User: The target is a glyoxalase from Pseudomonadota, with this sequence: MTPNGDWTFDHVNFHVASDAPILKFFADVLGWKPGPRPAFPFSGTWLYQHDDALIHLVDAEGDQPELVFSHICFRTQQEAADVLAKVRASGMPYQVRRHPERAVAQIFVQMPGAIVLELEARLSGPLEEARDY
The starting binder is a nanobody, numbered sequentially along its chain: QVQLQESGGGLVQAGGSLRLSCAASGSIEDLFAVGWYRQAPGKQRELVAVIGVNWTKYADSVKGRFTISRDNAKNTVYLQMDSLRPEDTAVYYCNARPWPDASQQYWGQGTQVTVSS

Folding the sequences together gives this model.
């Protein structure tokens, strides 16, 4: 276990068109294959190396490029309320969602230049600001 | 799925004011951002103003003249447009983003604002 307060990399998220030549690239070159995915209200594919879902793909809607970067996720053992207090103090735009299957909150932060960070933190109790999917 | 309906557009003389409304079919508290974009003939659609739970953002060209606000009880976002200029003439579109990097954004049909000199 990393020390309390540490952050570890969790995954990179992309939006992907429904045609999947890029999925073949990930499988053939990296050896990363589809696996279990939580029940989000939007469709997608998680690509695994062993037990780690390092790439999350969300199916794109409309006229979008085949593959578009979306966000990077870091996770921590810190309590979500404590992380959120720091995010509020930063003044960055954000939204908080409850993970559909795990006791964690997903704190999405809009960075400059259209970059989104996901901060995944432990959710041990109520968090009024967290929204369900 | 969120449905958005704009109202309040029209013809106004330069220096005048208009207030646009965008009514959402669901709770705007569940949305990351609701805002206004505009598109003049022959131009690309550009951001005008956007509002989230604890933040707002304005295009530089409208700062100090336009004010975005929301009424959560009515699920409505407003754009108060003061000191209008002919350059503000455009179709104004309401937009909603359910979370910061959602693949789907929702758009209204647009409302025309025409500012005459």
């Amino acid at each position: 276990m990393t020390p309390n307060g540490d952050w570890t990399f969790d995954h990179v998220n992309f939006h992907v068109a429904s045609d999947a030549p890029i999925l073949k690239f990930f499988a053939d070159v990296l050896g990363w294959k589809p696996g279990p995915r939580p029940a989000f209200p939007f469709s997608g594919t998680w690509l695994y190396q062993h037990d780690d879902a390092l790439i999350h793909l969300v199916d794109a809607e409309g006229d979008q490029p085949e593959l578009v970067f979306s966000h990077i996720c870091f996770r921590t053992q810190q309590e979500a309320a404590d992380v959120l207090a720091k995010v509020r103090a930063s003044g960055m735009p954000y939204q908080v969602r409850r993970h559909p299957e795990r006791a964690v909150a997903q704190i999405f932060v809009q960075m400059p230049g259209a970059i989104v960070l996901e901060l995944e933190a432990r959710l041990s109790g109520p968090l009024e600001e967290a929204r369900d999917y | 799925q969120v449905q958005l309906q704009e109202s309040g557009g029209g013809l106004v003389q330069a220096g005048g004011s208009l207030r646009l409304s965008c009514a959402a079919s669901g709770s705007i508290e569940d949305l990351f951002a609701v805002g206004w974009y505009r598109q003049a003939p022959g131009k690309q659609r550009e951001l005008v103003a956007v509002i989230g739970v604890n933040w707002t953002k304005y295009a530089d060209s409208v700062k100090g003249r336009f004010t975005i606000s929301r009424d959560n009880a009515k699920n409505t976002v407003y754009l108060q447009m003061d000191s209008l200029r002919p350059e503000d003439t455009a179709v104004y579109y309401c937009n909603a983003r359910p979370w910061p990097d959602a693949s789907q954004q929702y758009w209204g049909q647009g409302t025309q604002v025409t500012v005459s000199s």
Where does it sit on the target?

Expert: It lies across target strands carrying H15, S70, H71, Y94, Q95, R97, F108 and V116, and the loop residues P93 and R131. From the binder, D30 and F32 of CDR1 meet the Q95 area, N54 and W55 of CDR2 reach Y94 and P93, and CDR3 stretches toward H15 and H71. Nothing here is measured: every structure and effect comes from a prediction model.

User: What does the first round, D101S/S103G in CDR3, do?

Expert: It is expected to hurt. Binder D101 hydrogen-bonds to target S70 and H71, and through its backbone to H15, which binder S103 also touches. The variant has no reliable placement. Shortening both side chains probably weakens this polar anchor, though their effects cannot be separated.

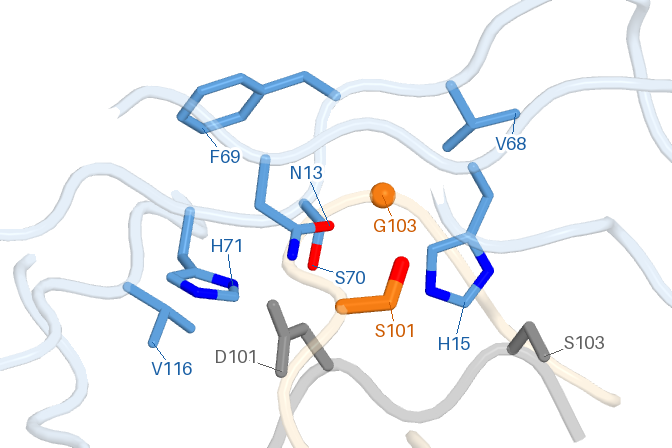
D101S/S103G near target H15, S70 and H71, with old side chains gray, new ones orange and target residues blue. The close-ups each come from a single predicted structure, whose polar contacts are dashed; the text follows the consensus of the predictions, so the two can differ.

User: And D30K/L31G in CDR1?

Expert: Predicted binding is much weaker, with no dependable pose. Binder D30 forms a salt bridge with target R131 and backbone hydrogen bonds to target Q95 and R97. Lysine would set a positive charge beside arginine, while glycine removes L31's slight contact with target Q95 and may loosen the loop.

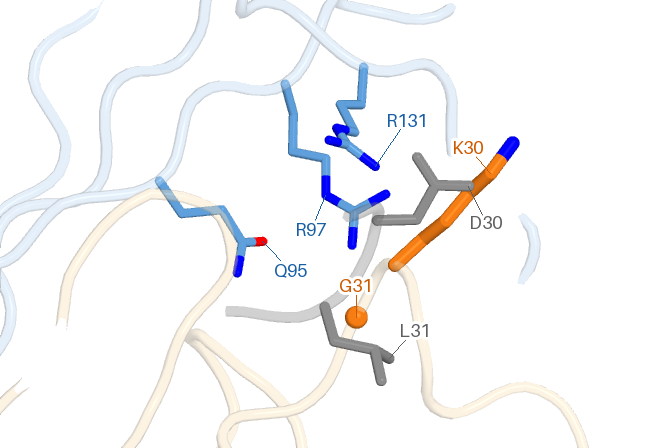
D30K/L31G beside target Q95, R97 and R131.

User: What about D30E with P98->T in CDR3?

Expert: The pair is predicted to be strongly deleterious, and the complex becomes uncertain. Glutamate keeps the charge but reaches farther, and threonine lacks the ring that restrains binder P98, whose backbone bonds to target Q95. Either could disturb the backbone pairing with that strand.

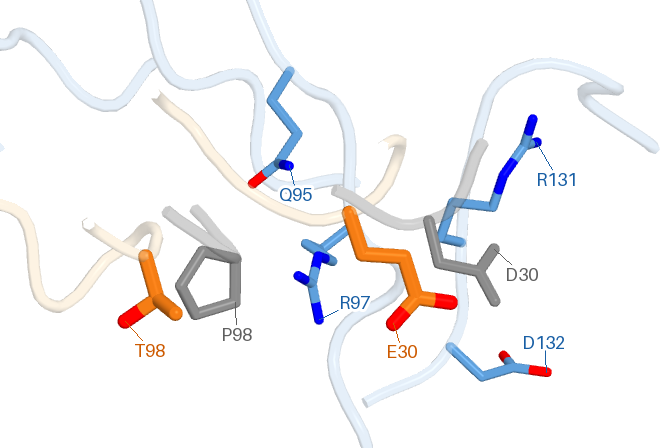
D30E/P98T with target Q95, R97 and R131.

User: How does A102L, in CDR3, fare?

Expert: It is expected to hurt badly. Binder A102 only grazes target H15, and with leucine the model settles on no clear arrangement. So slight a contact explains little, but there may be no room for a larger side chain.

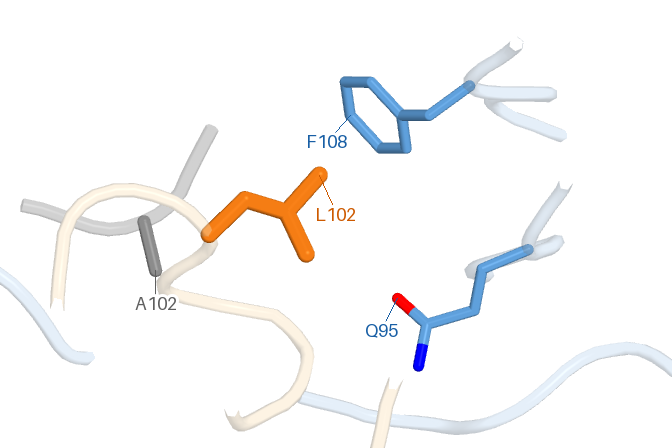
A102L laid onto the earlier pose, near target Q95 and F108.

User: What if the binder's own R97, in CDR3, becomes Y?

Expert: R97Y makes predicted binding far weaker. The arginine merely brushes target Q110, yet the tyrosine variant cannot be placed with confidence. The contacts do not account for this; the arginine may support the shape of CDR3.

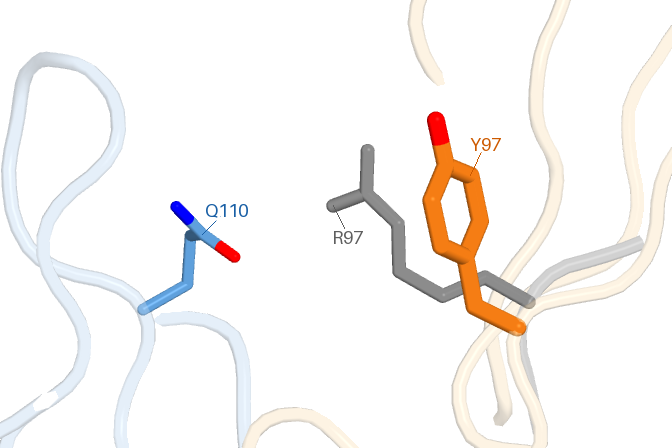
Binder R97Y beside target Q110.

User: What happens with P100A in CDR3?

Expert: This substitution is predicted to be beneficial, and it enters the parent sequence. Binder P100 rests against target F108 and V116, whereas alanine keeps only V116. Since contact is lost, the gain may come from a freer backbone that lets the loops settle. In this new parent, binder N54 lies against target E129, and W55 hydrogen-bonds to the backbone of target Y94.

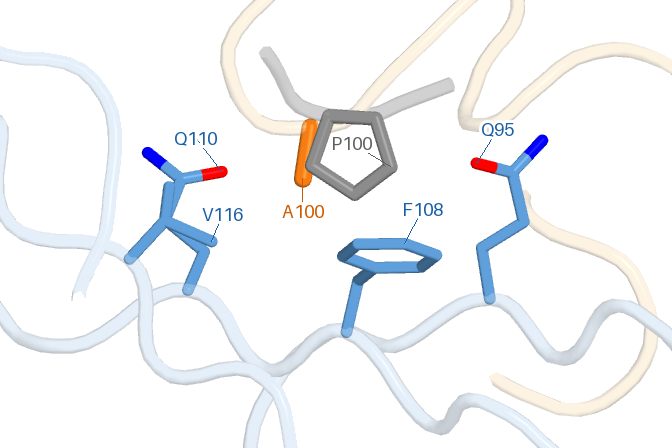
P100A among target Q95, F108, Q110 and V116.

User: On that parent, what does N54L in CDR2 do?

Expert: Predicted binding is much weaker. The binder adopts a different pose, with position 54 leaving target E129 for F108. A hydrophobic side chain plausibly suits the charged surroundings of E129 less well than asparagine does.

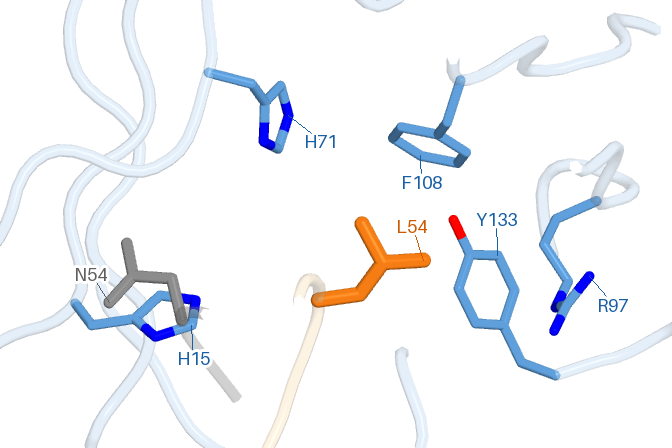
N54L near target H71, R97 and F108, with the old binder laid onto the new pose.

User: And N54F?

Expert: It is expected to hurt. The pose again changes: binder F54 sits among target H15, F42, H71, F108 and Y133, with a backbone hydrogen bond to H15. That aromatic cluster suits a phenyl ring, but reaching it apparently sacrifices a better overall arrangement.

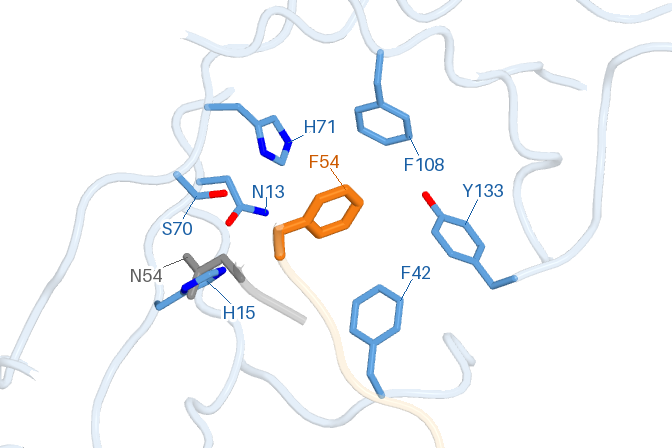
N54F among target H15, F42, H71, F108 and Y133, with the old binder laid onto the new pose.

User: What about F32L in CDR1 together with W55D in CDR2?

Expert: Together they are predicted to be highly deleterious, leaving no trustworthy pose. Binder F32 covers target P93, Y94, Q95 and Q110, while W55 lies on P93 and Y94. Removing both rings probably strips this patch of its cover, and aspartate adds a charge that is costly to bury.

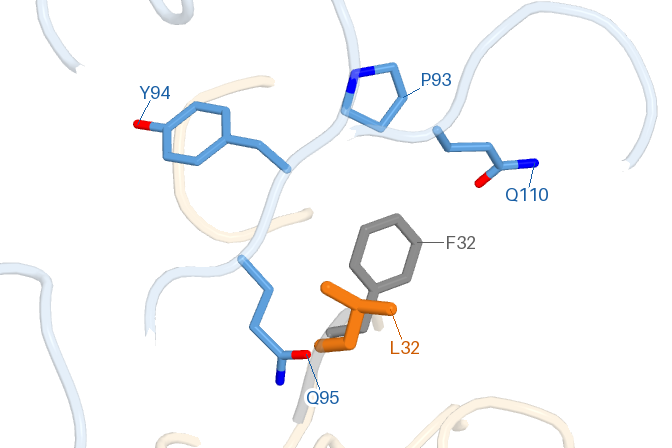
F32L laid onto the earlier pose, with target P93, Y94, Q95 and Q110.

User: How does L31V with Q104S, in CDR1 and CDR3, compare?

Expert: The pair is predicted to be neutral, so the parent sequence stays. Binder V31 skims target Q95 much as leucine does, and S104 turns a faint contact with target E61 into a hydrogen bond. Elsewhere, binder A100 gains a backbone bond to target Q95 but leaves V116, and D101 loses its bond to target S70. Gains and losses seem to cancel.

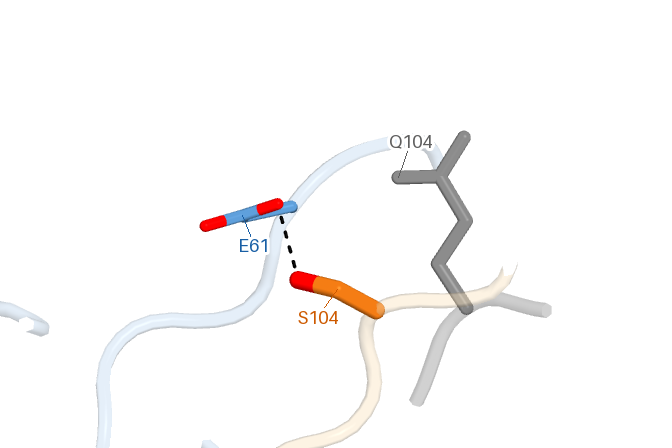
Q104S beside target E61.

User: What does a larger ring, F32W, do?

Expert: Predicted binding is weaker. Tryptophan still meets target Y94, Q95 and Q110 but loses P93. Binder D30 also loses its backbone bond to target Q95, and W55 comes away from target Y94. The bulk seems to displace its neighbours, and a few new CDR3 contacts do not compensate.

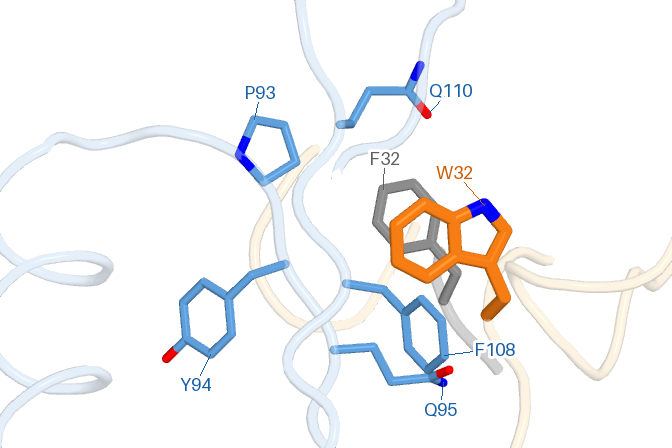
F32W against target P93, Y94, Q95 and Q110.

User: And W55V by itself?

Expert: It is expected to hurt considerably. Valine still touches target P93 but loses both the contact with Y94 and the hydrogen bond to its backbone. The pose shifts, and although binder N54 now meets Y94, CDR3 loses links to target V116 and S70. Tryptophan offers a broad face and an NH donor, neither of which valine can supply.

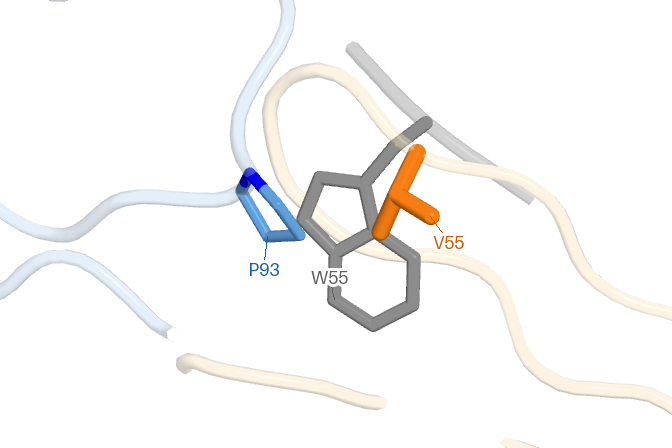
W55V at target P93, with the old binder laid onto the new pose.

User: What about D101N?

Expert: It is predicted to be deleterious. Binder D101 hydrogen-bonds to target S70 and H71; asparagine keeps the S70 bond but only leans against H71. As the two side chains are nearly the same size, the carboxylate is probably the better partner for this histidine.

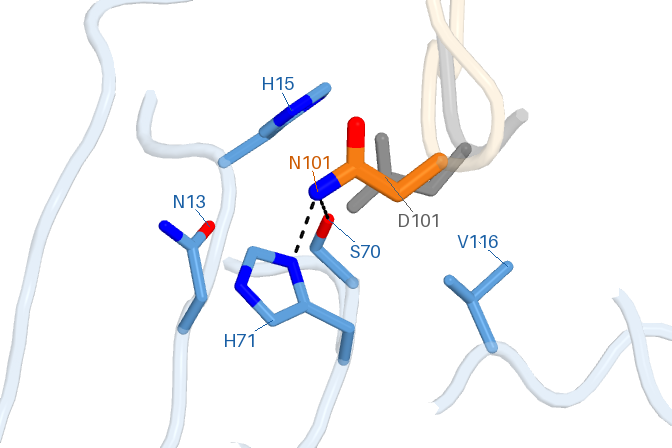
D101N near target S70, H71 and V116.

User: How does V53Y in CDR2 with W99H in CDR3 turn out?

Expert: The pair is expected to help, and both substitutions join the parent sequence. Binder V53 hardly reaches target E129, whereas tyrosine lies against E129 and R131. H99 gives up the tryptophan's contacts with target F42 and Y133 and only grazes target Q95 and R97. Binder A100 and D101 gain backbone bonds to target Q95 and S70, respectively, while losing the V116 contact and the earlier S70 bond. Better coverage of the target loop or a reseated CDR3 could be responsible, so neither substitution can take the credit alone.

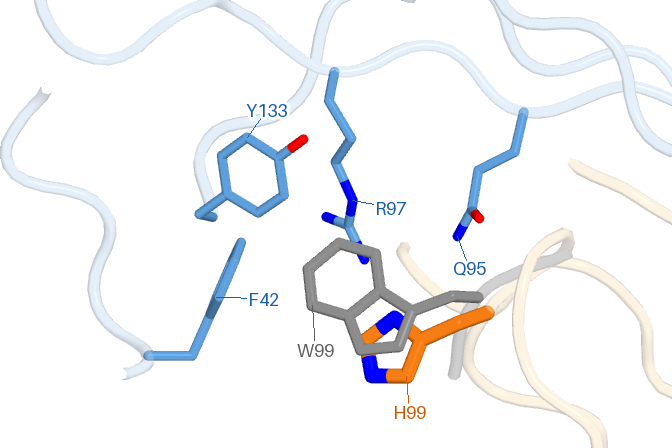
W99H with target F42, Q95, R97 and Y133.

User: From there, what does D30I do?

Expert: Predicted binding is far weaker. Isoleucine loses the salt bridge to target R131 and the backbone bonds to target Q95 and R97, keeping just a faint touch on Q95. The pose shifts, pulling binder F32 off target Q110 and N54 off target E129. This single substitution suggests that the aspartate holds CDR1 in register.

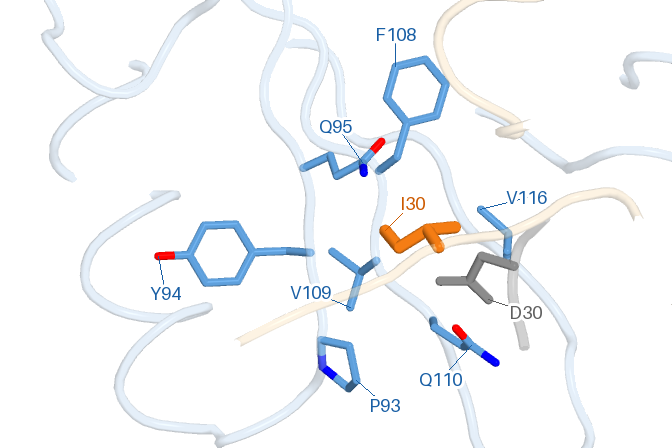
D30I near target Y94, Q95 and Q110, with the old binder laid onto the new pose.

User: And N54K/W55T?

Expert: This is expected to hurt severely, and no convincing pose emerges. Lysine might in principle pair with target E129, but threonine cannot reproduce the way binder W55 covers target P93 and Y94. That fits the result for W55V, though the lysine may also contribute.

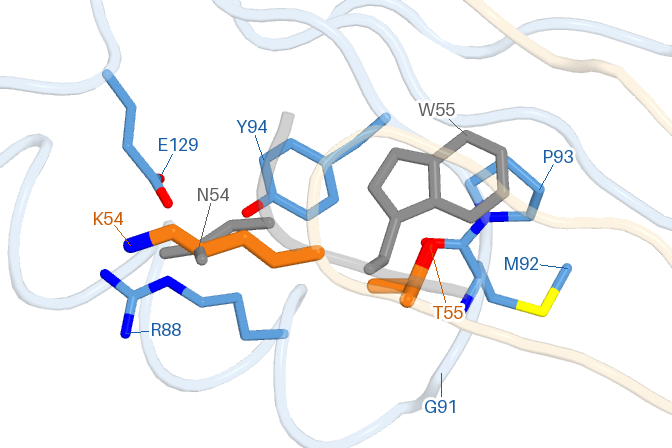
N54K/W55T near target P93, Y94 and E129.

User: What about F32W combined with R97T on the binder?

Expert: The combination is predicted to be strongly deleterious. W32 keeps the phenylalanine's target partners, while T97 loses the light contact with target Q110. Binder Y53 and N54 find new hydrogen bonds, to target E129 and the M92 backbone, but W55 loses its hold on target Y94. That loss also occurs with F32W alone, and removing the arginine may add to the damage.

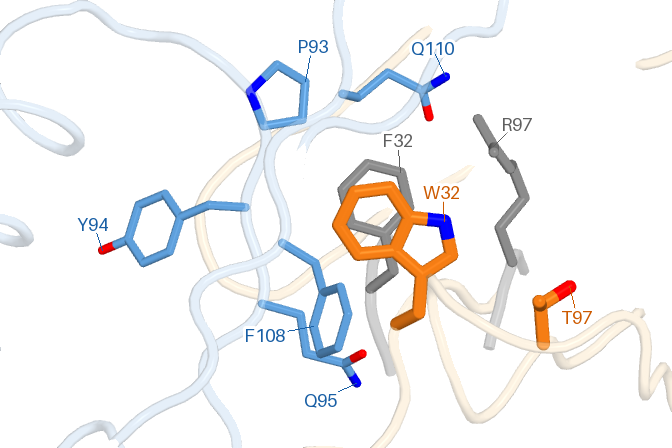
Binder F32W/R97T with target P93, Y94, Q95 and Q110.

User: What does N54F do now that Y53 is beside it?

Expert: Predicted binding is weaker. This time phenylalanine stays against target E129, as asparagine does, and binder Y53 adds a contact with target E128. The contacts show no obvious defect, although a nonpolar ring may be a poor match for this acidic loop.

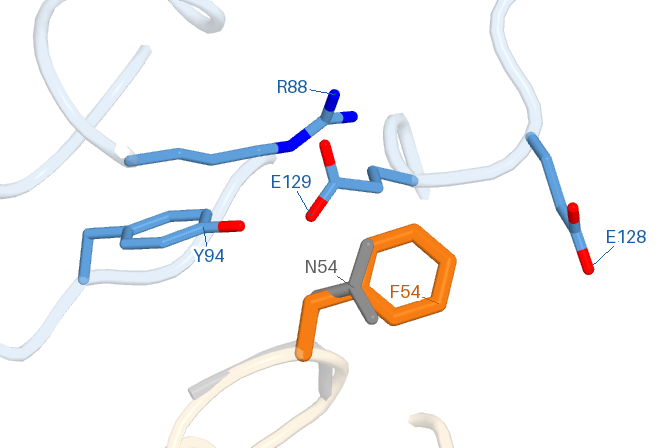
N54F near target R88, Y94, E128 and E129.

User: Which design comes out best overall?

Expert: The one carrying V53Y/W99H/P100A. Its predicted binding is much stronger than that of the starting nanobody, and its interface is modelled with confidence.
Its sequence is: QVQLQESGGGLVQAGGSLRLSCAASGSIEDLFAVGWYRQAPGKQRELVAVIGYNWTKYADSVKGRFTISRDNAKNTVYLQMDSLRPEDTAVYYCNARPHADASQQYWGQGTQVTVSS

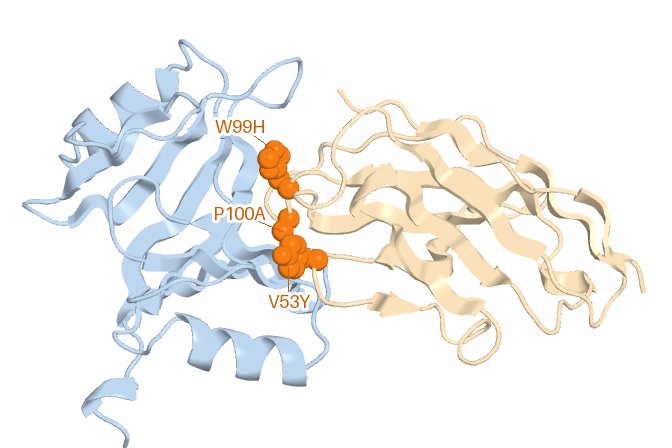
The final complex, with the target pale blue, the binder pale orange and side chains that differ from the start as orange spheres.

User: So what does this target want from a binder?

Expert: The predictions favor backbone hydrogen bonds along the target strand bearing Q95 and R97, supplied by binder D30, P98 and A100. They also favor acidic side chains on either side: D30, joined by E29, forms a salt bridge with target R131, and D101 hydrogen-bonds to target H71.

The patch around target P93 and Y94 is best covered by aromatics of the right size, phenylalanine at binder position 32 and tryptophan at 55. Near target E129, the favored design has a small polar asparagine at 54 and tyrosine at 53, the latter tested only together with H99. In CDR3, alanine is preferred to proline at 100 and to leucine at 102, and the binder's R97 is worth keeping despite its slight contact.

The predictions argue against removing either aspartate, enlarging F32, shrinking W55 or making position 54 hydrophobic. Extra contacts or a new hydrogen bond are no guarantee of stronger predicted binding, especially when they disturb these anchors.